Side-chain swaps in a nanobody against a Bradyrhizobium metallo-hydrolase

The target is an M20/M25/M40 family metallo-hydrolase from Bradyrhizobium, possibly a single domain of it: MSSNPFDAAAILDGIRRWVEIESPTERPDQVNKLADLVASGYRELPATVERVAGRDGCGDHLAVRSSWGQEAPGILVLSHLDTVHPMGFIERLPFKIDGDVAFGPGIYDMKGGAYLAYHAFRQICADSARPPLGITQLYVSDEEIGSPTSRALIEAEGRKAKYVLVTEPAR

The starting binder is a nanobody, numbered sequentially along its chain: QVQLVESGGGLVRTGGSLRLSCAASGSTFSDYIFKWYRQAPGLQREWIATIMKGFPPDYASSVEGRFTGSRENEETVYLYLNNLEPEDTAVYYCEVYDESARRRYWGQGTQVTVSS

Modelled complex:
Amino acid sequence: MSSNPFDAAAILDGIRRWVEIESPTERPDQVNKLADLVASGYRELPATVERVAGRDGCGDHLAVRSSWGQEAPGILVLSHLDTVHPMGFIERLPFKIDGDVAFGPGIYDMKGGAYLAYHAFRQICADSARPPLGITQLYVSDEEIGSPTSRALIEAEGRKAKYVLVTEPAR
Amino acid sequence: QVQLVESGGGLVRTGGSLRLSCAASGSTFSDYIFKWYRQAPGLQREWIATIMKGFPPDYASSVEGRFTGSRENEETVYLYLNNLEPEDTAVYYCEVYDESARRRYWGQGTQVTVSS
């Protein structure tokens, strides 16, 4: 039970765990291993996890919904689990910290930001008061190829949302 | 701006072989991730192989053992298509992801036709 929401060592360890499960878009078995880990992180939180089965060579998508605020438009947080690098790339670029910079496959695009979205939700749940807006967190598995199997899900959730946050870095 | 030129497609008989090539130009970086795809008429585009500097190629299970990817240099990759079957008939596309620019580029495709 951490009382410090900004514990960098704990956050970096969480990011490391996600980075070390390689998740190339073309390997749904690997993306689904990461999806399993992500989903397990919500098990004891006031949230439901909907798993949308993958198709067309893509992995599963996760829609995580807060137990509160879902009757009205709320916050949609968009993340993806898939990466561009082939299996084995982590042997060349392992997770490491050098000064104030962390390195690892897919850490920048976008496992760092995806983990921070999860971490922020967990910290909100640790507070005694709930925010007024509900939160839905999508983790899609095909973003690097243009979201062909997740587009309908993204659009449906986007139409319901009051605000949309994207944790993926800009170009 | 990266430009892609594919070549090497053609008509071959069942059991034959072809070498496809993909040449990328227009960037000074050597960190391209090359991917091969194919698309048969009426079907979805299918990932075939990923080729990256310093790594063994990664293959789709449908072609593993028959197709071999290799890298000639920083800007050119090959895909060797061996023991071809009529089901391999498709337009073969090269895609390059320039990681430093975070941009994707596609070639025009090259037709492979396998006759019985």
């Amino acid at each position: 039970m951490s009382s410090n929401p900004f514990d960098a060592a704990a956050i970096l360890d969480g990011i490391r765990r996600w980075v070390e499960i390689e998740s190339p878009t073309e390997r749904p078995d690997q993306v689904n291993k990461l999806a399993d880990l992500v989903a397990s992180g919500y098990r004891e939180l006031p949230a439901t996890v909907e798993r949308v089965a993958g198709r067309d060579g893509c992995g599963d998508h996760l829609a995580v919904r807060s137990s509160w605020g879902q009757e009205a438009p709320g916050i949609l947080v968009l993340s993806h689990l898939d990466t561009v690098h082939p299996m084995g790339f982590i042997e060349r670029l392992p997770f490491k910290i050098d000064g104030d910079v962390a390195f690892g496959p897919g850490i920048y695009d976008m496992k760092g930001g995806a983990y921070l979205a999860y971490h922020a939700f967990r910290q909100i749940c640790a507070d005694s008061a709930r925010p007024p807006l509900g939160i839905t967190q999508l983790y899609v598995s095909d973003e690097e190829i243009g979201s062909p199997t997740s587009r309908a899900l993204i659009e449906a959730e986007g139409r319901k949302a009051k605000y949309v946050l994207v944790t993926e870095p800009a170009r | 701006q990266v430009q892609l030129v594919e070549s090497g497609g053609g008509l071959v008989r069942t059991g034959g072989s072809l070498r496809l090539s993909c040449a990328a130009s227009g960037s000074t970086f050597s960190d391209y991730i090359f991917k091969w795809y194919r698309q048969a008429p009426g079907l979805q585009r299918e990932w075939i192989a990923t080729i990256m500097k310093g790594f063994p190629p990664d293959y789709a299970s449908s072609v593993e053992g028959r197709f071999t990817g290799s890298r000639e240099n920083e800007e050119t990759v090959y895909l060797y298509l061996n023991n071809l079957e009529p089901e391999d008939t498709a337009v073969y596309y090269c895609e390059v992801y320039d990681e430093s620019a975070r941009r994707r580029y596609w070639g025009q495709g090259t037709q492979v036709t396998v006759s019985s």

All structures and binding outcomes here are computed predictions, not laboratory measurements.

1. The first swap is R102Y, in the binder's CDR3 loop. Versus the starting design, this variant is predicted to be an equally good binder. Arg102 forms salt bridges with the target's Asp109 and Glu168, whereas tyrosine rests against target Tyr108, and binder Trp47 gains contact with target Arg27. The new packing may offset the lost charge pairing. The swap is not kept.

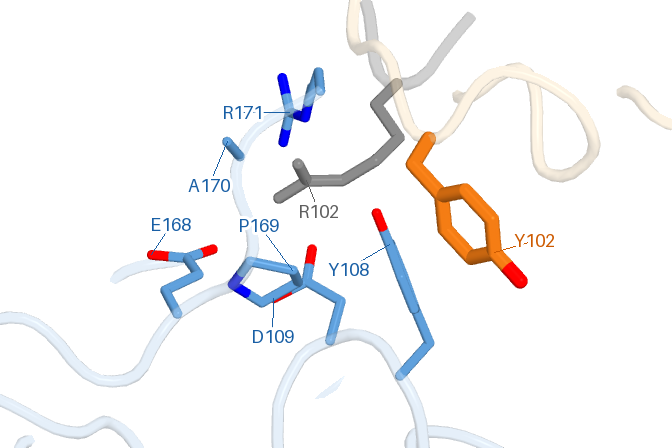
R102Y, with the old side chain in gray, the new one in orange and target residues, including Tyr108, Asp109 and Glu168, in blue. Dashes in these pictures mark polar contacts in a single prediction; the text goes by what most predictions agree on, which may be fewer bonds.

2. K53A, in CDR2: predicted binding holds steady versus the starting design. Lys53 makes a backbone hydrogen bond to the target's Arg92, while alanine has no lasting contact with the target. That bond seems to contribute little. Lys53 stays.

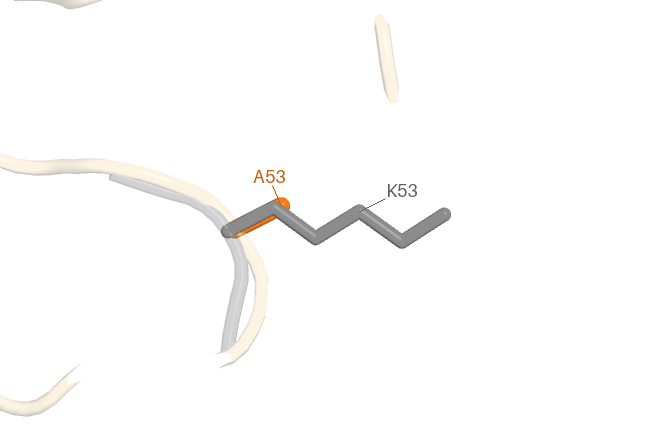
Close-up of the binder's K53A swap.

3. Bearing M52I in CDR2, the binder is expected to bind less strongly than the starting design. Met52 lies against the target's Pro86 and Phe89. Flexible, unbranched methionine may fit these rings better than branched isoleucine, but the variant cannot be placed reliably on the target, so this is only an inference. Met52 stays.

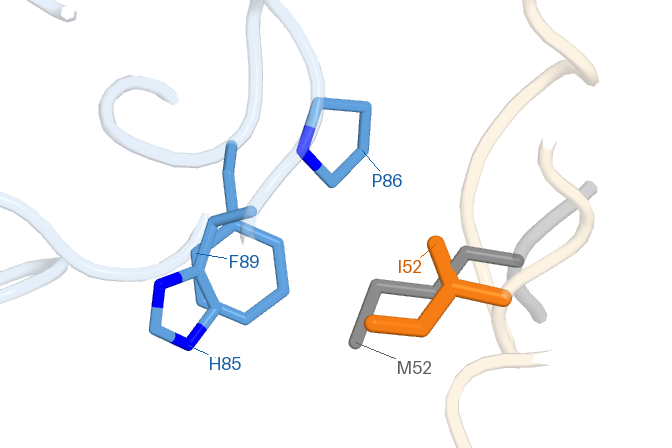
M52I beside target His85, Pro86 and Phe89.

4. R104Y, in CDR3, is predicted to reduce affinity relative to the starting design. Arg104 lies along the target's Glu144, pairing with its charge and hydrogen bonding to its backbone. Tyrosine cannot supply that positive charge, a plausible cause of the loss, although the variant's position is too uncertain to read new contacts. Arg104 stays.

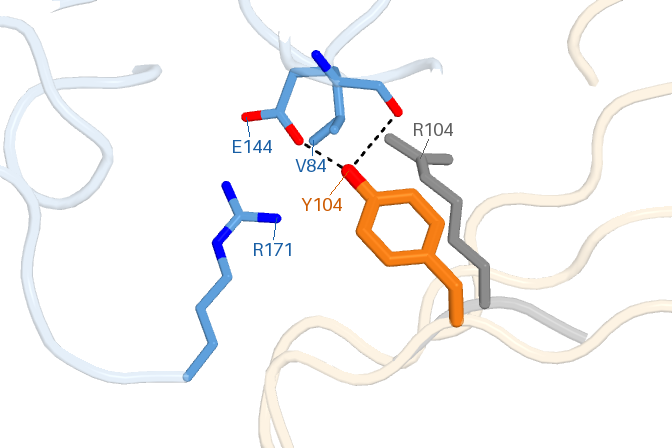
R104Y with target Val84, Glu144 and Arg171.

5. After F55L, in CDR2, the modelled binder holds the target more tightly than the starting design does. Phe55 spreads over the target's Gly88, Phe89 and Arg92, whereas leucine settles against Phe89. A smaller hydrophobic side chain may sit more comfortably beside this helix, even though it touches less of it. F55L is carried forward in the best design so far.

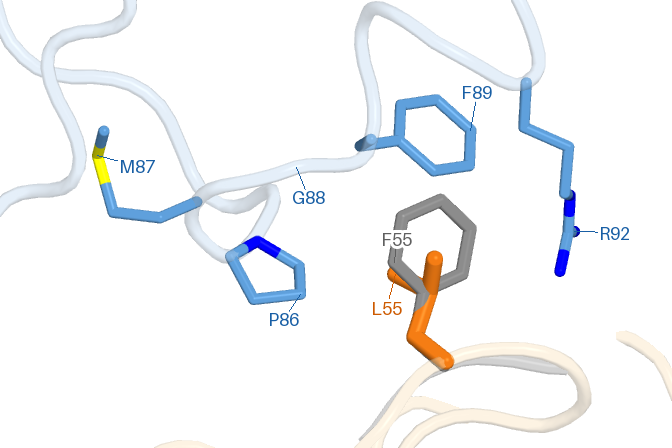
F55L among target residues including Gly88, Phe89 and Arg92.

6. L55G changes the same position again. Versus the best design so far, this variant is predicted to be the weaker binder. Leucine's contact with target Phe89 disappears, and glycine offers nothing steady in its place. The position appears to need some nonpolar bulk, and glycine may also loosen the loop. Leu55 stays.

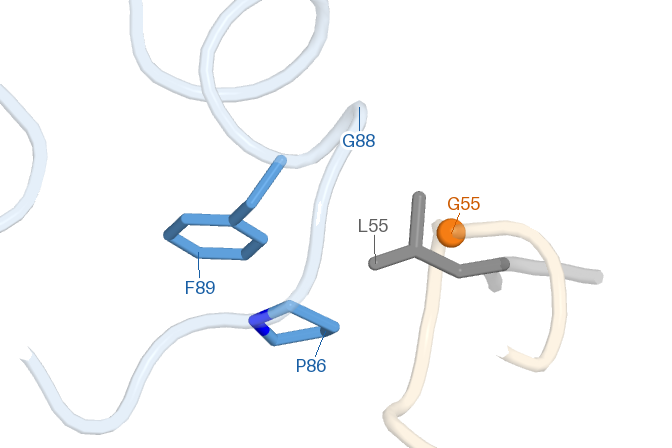
L55G with target Pro86, Gly88 and Phe89.

7. E99L, in CDR3: computed binding improves over the best design so far. Glu99 touches and hydrogen bonds to the target's His85, while leucine packs against target Phe89. Elsewhere, binder Asp31 gains a salt bridge to target Arg92, binder Ile33 meets target Pro86, and binder Thr50 hydrogen bonds to target Glu26, although binder Arg102 loses target Asp109. Covering more of the Phe89 ring plausibly helps, as may these wider adjustments. E99L is carried forward alongside F55L.

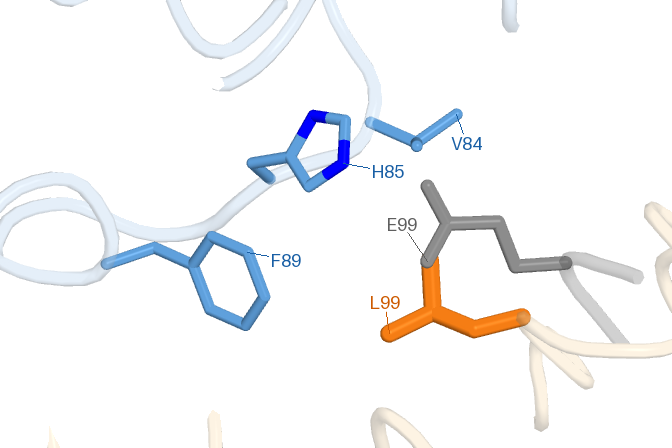
E99L beside target Val84, His85 and Phe89.

8. Bearing Y59G in CDR2, the binder is expected to bind about as strongly as the best design so far. Tyr59 has no persistent target contact, and glycine only grazes target Arg27, so the ring seems dispensable for binding. Around target Glu26, binder Lys35 gains packing while binder Thr50 loses its hydrogen bond. Tyr59 stays.

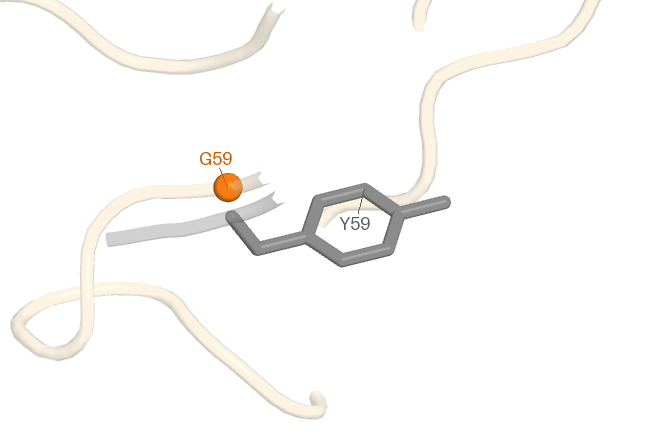
Close-up of the binder's Y59G swap.

9. D58E, in CDR2, is predicted to be affinity-neutral against the best design so far. Asp58 forms a salt bridge with target Arg27, and the longer glutamate preserves it while also reaching target Met87. Target Glu26 again trades the bond from binder Thr50 for packing with binder Lys35. Either acid seems to serve, and Asp58 stays.

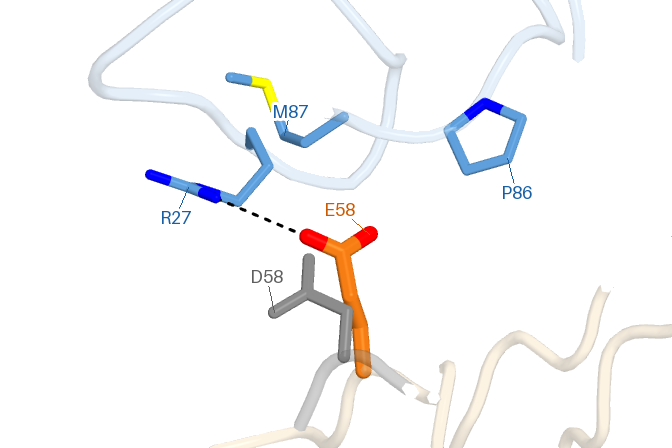
D58E with target Arg27, Pro86 and Met87.

10. After L55F, which restores the original CDR2 residue, the modelled binder holds on more loosely than the best design so far. Leu55 by now touches the target's Pro86 and Phe89, while phenylalanine returns to Gly88, Phe89 and Arg92. Binder Thr50 loses its contacts with target Glu26 and Pro86, and binder Lys35 gains packing against Glu26. Leucine thus appears the better fit whether position 99 holds glutamate or leucine, and it stays.

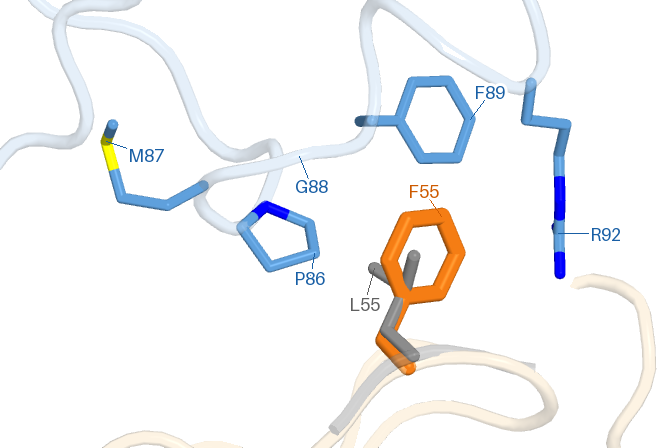
L55F among target residues including Pro86, Gly88, Phe89 and Arg92.

11. L99V shortens a CDR3 side chain. Versus the best design so far, this variant is expected to be the weaker binder. Leucine reaches target Phe89, but valine makes no stable contact, and target Glu26 again exchanges binder Thr50's bond for packing with binder Lys35. Hydrophobicity alone seems insufficient without the length to reach the ring. Leu99 stays.

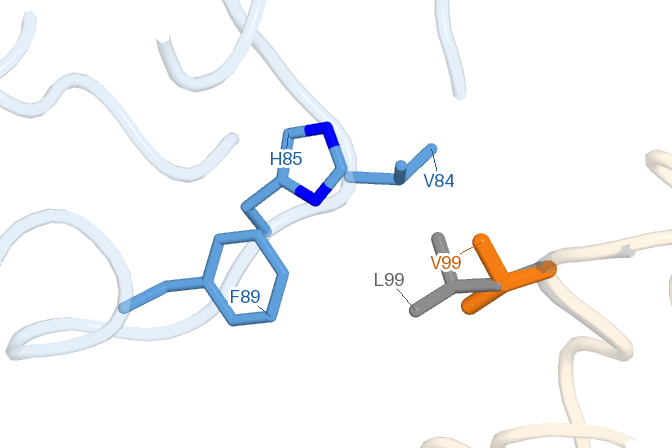
L99V beside target Val84, His85 and Phe89.

12. K53D, a charge reversal in CDR2: predicted binding holds steady versus the best design so far. Lysine's backbone hydrogen bond to target Arg92 gives way to a glancing contact. An acid might be expected to pair with that arginine, but no salt bridge appears. Lys53 stays.

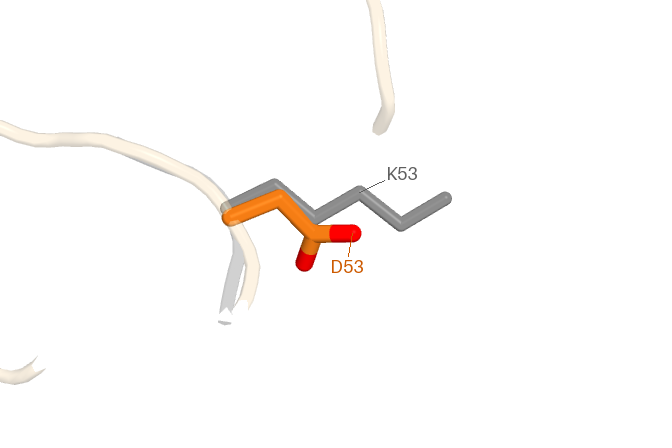
Close-up of the binder's K53D swap.

13. Bearing K53R, the binder is computed to bind about as strongly as the best design so far. Arginine keeps the backbone hydrogen bond to target Arg92 and brings its own positive charge close to that residue. Any repulsion seems to cost little. The swap is not kept.

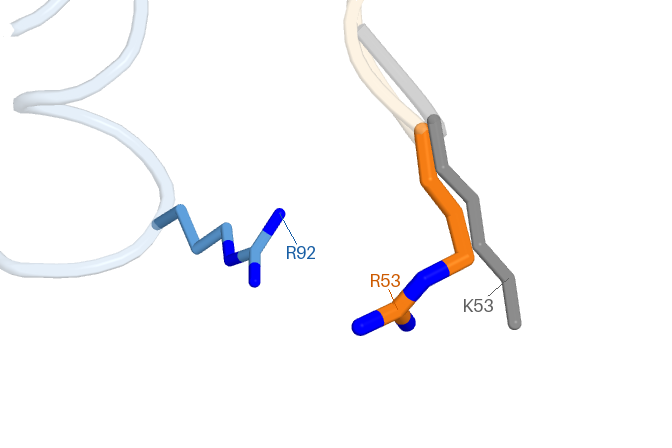
K53R next to target Arg92.

14. Y97F, in CDR3, is predicted to be affinity-neutral against the best design so far. Both rings rest on target Val84, suggesting that the tyrosine hydroxyl adds little. At target Glu26, binder Thr50's bond again yields to packing by binder Lys35. Because this exchange accompanies both neutral and weaker variants, it does not explain the outcomes by itself. Tyr97 stays.

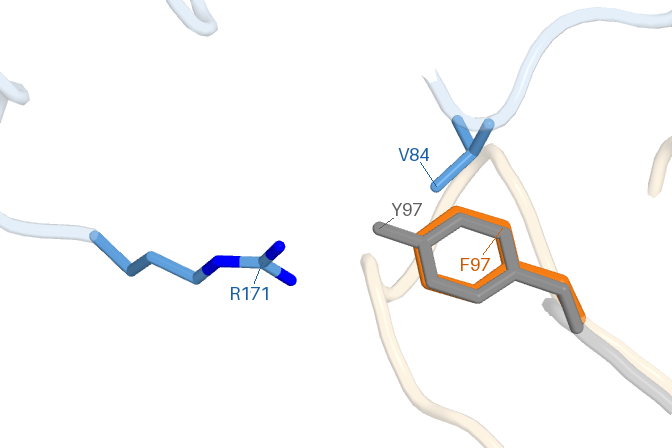
Y97F with target Val84 and Arg171.

15. After Y59Q, in CDR2, the modelled binder holds on about as tightly as the best design so far. Where tyrosine has no steady partner, the glutamine variant makes a backbone hydrogen bond to target Arg27. A new hydrogen bond need not help, perhaps because it merely replaces one to water. Tyr59 stays.

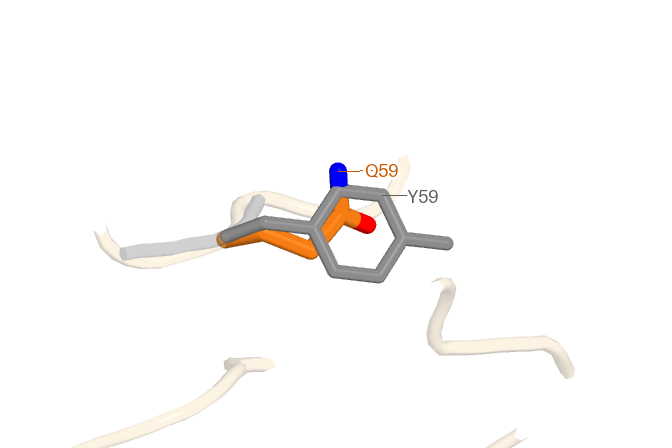
Close-up of the binder's Y59Q swap.

16. K53L puts a nonpolar side chain into CDR2. Versus the best design so far, this variant is predicted to be an equally good binder. The backbone hydrogen bond to target Arg92 survives, but binder Asp31 loses its salt bridge to that arginine, and the same exchange recurs at target Glu26. Side-chain chemistry at position 53 seems to matter little. Lys53 stays.

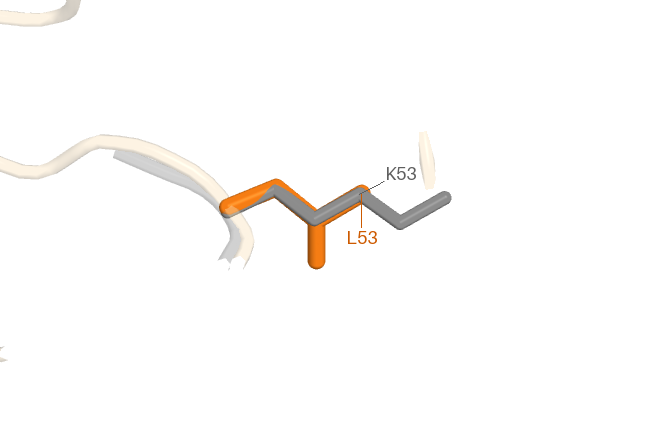
Close-up of the binder's K53L swap.

17. R102G, in CDR3: computed binding holds steady versus the best design so far. Arg102 now leans on target Tyr108, and glycine gives up that contact without replacing it. Together with trial 1, this suggests that position 102 contributes little, even though it touches the target. The swap is not kept.

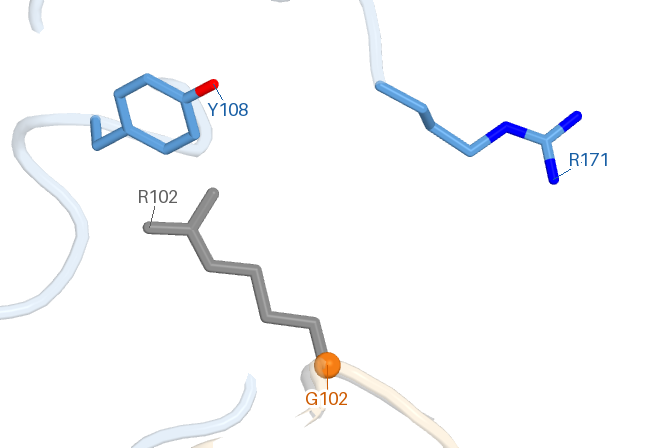
R102G with target Tyr108 and Arg171.

The best design overall carries F55L and E99L. It is predicted to bind far better than the starting design, with moderate confidence in the modelled interface.

Its sequence is: QVQLVESGGGLVRTGGSLRLSCAASGSTFSDYIFKWYRQAPGLQREWIATIMKGLPPDYASSVEGRFTGSRENEETVYLYLNNLEPEDTAVYYCEVYDLSARRRYWGQGTQVTVSS

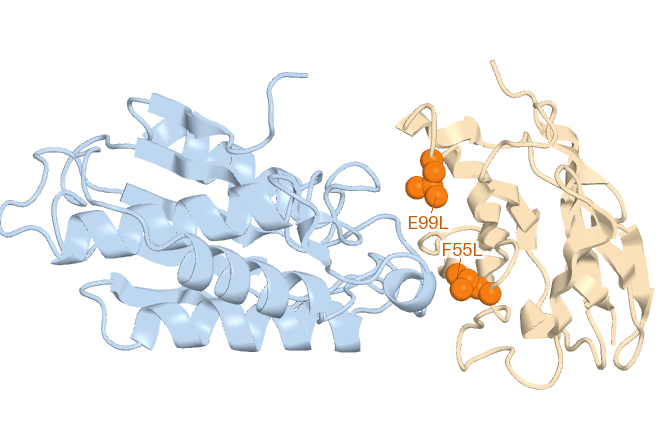
The final complex, with the target in pale blue, the binder in pale orange and the changed side chains, Leu55 and Leu99, as orange spheres.

The predictions favor a binder that covers the target's Pro86 and Phe89 with well-fitted, nonaromatic hydrophobic side chains. Binder Met52 and Leu55 touch both residues, and Leu99 reaches Phe89. They also favor arginine at binder position 104, which hydrogen bonds to the backbone of target Glu144.

Around this core, either tyrosine or phenylalanine at binder position 97 suits target Val84, and either acid at position 58 pairs with target Arg27. Binder Asp31, Ile33, Lys35, Gln44, Trp47 and Thr50 also make contacts, but no swap tests them directly. Binder positions 53, 59 and 102 tolerate every replacement tried, without predicted gain.

The changes to avoid, by these predictions, are isoleucine at 52, phenylalanine or glycine at 55, glutamate or valine at 99, and tyrosine at 104. Near the target's Phe89, a side chain appears to need suitable length and shape as well as hydrophobicity.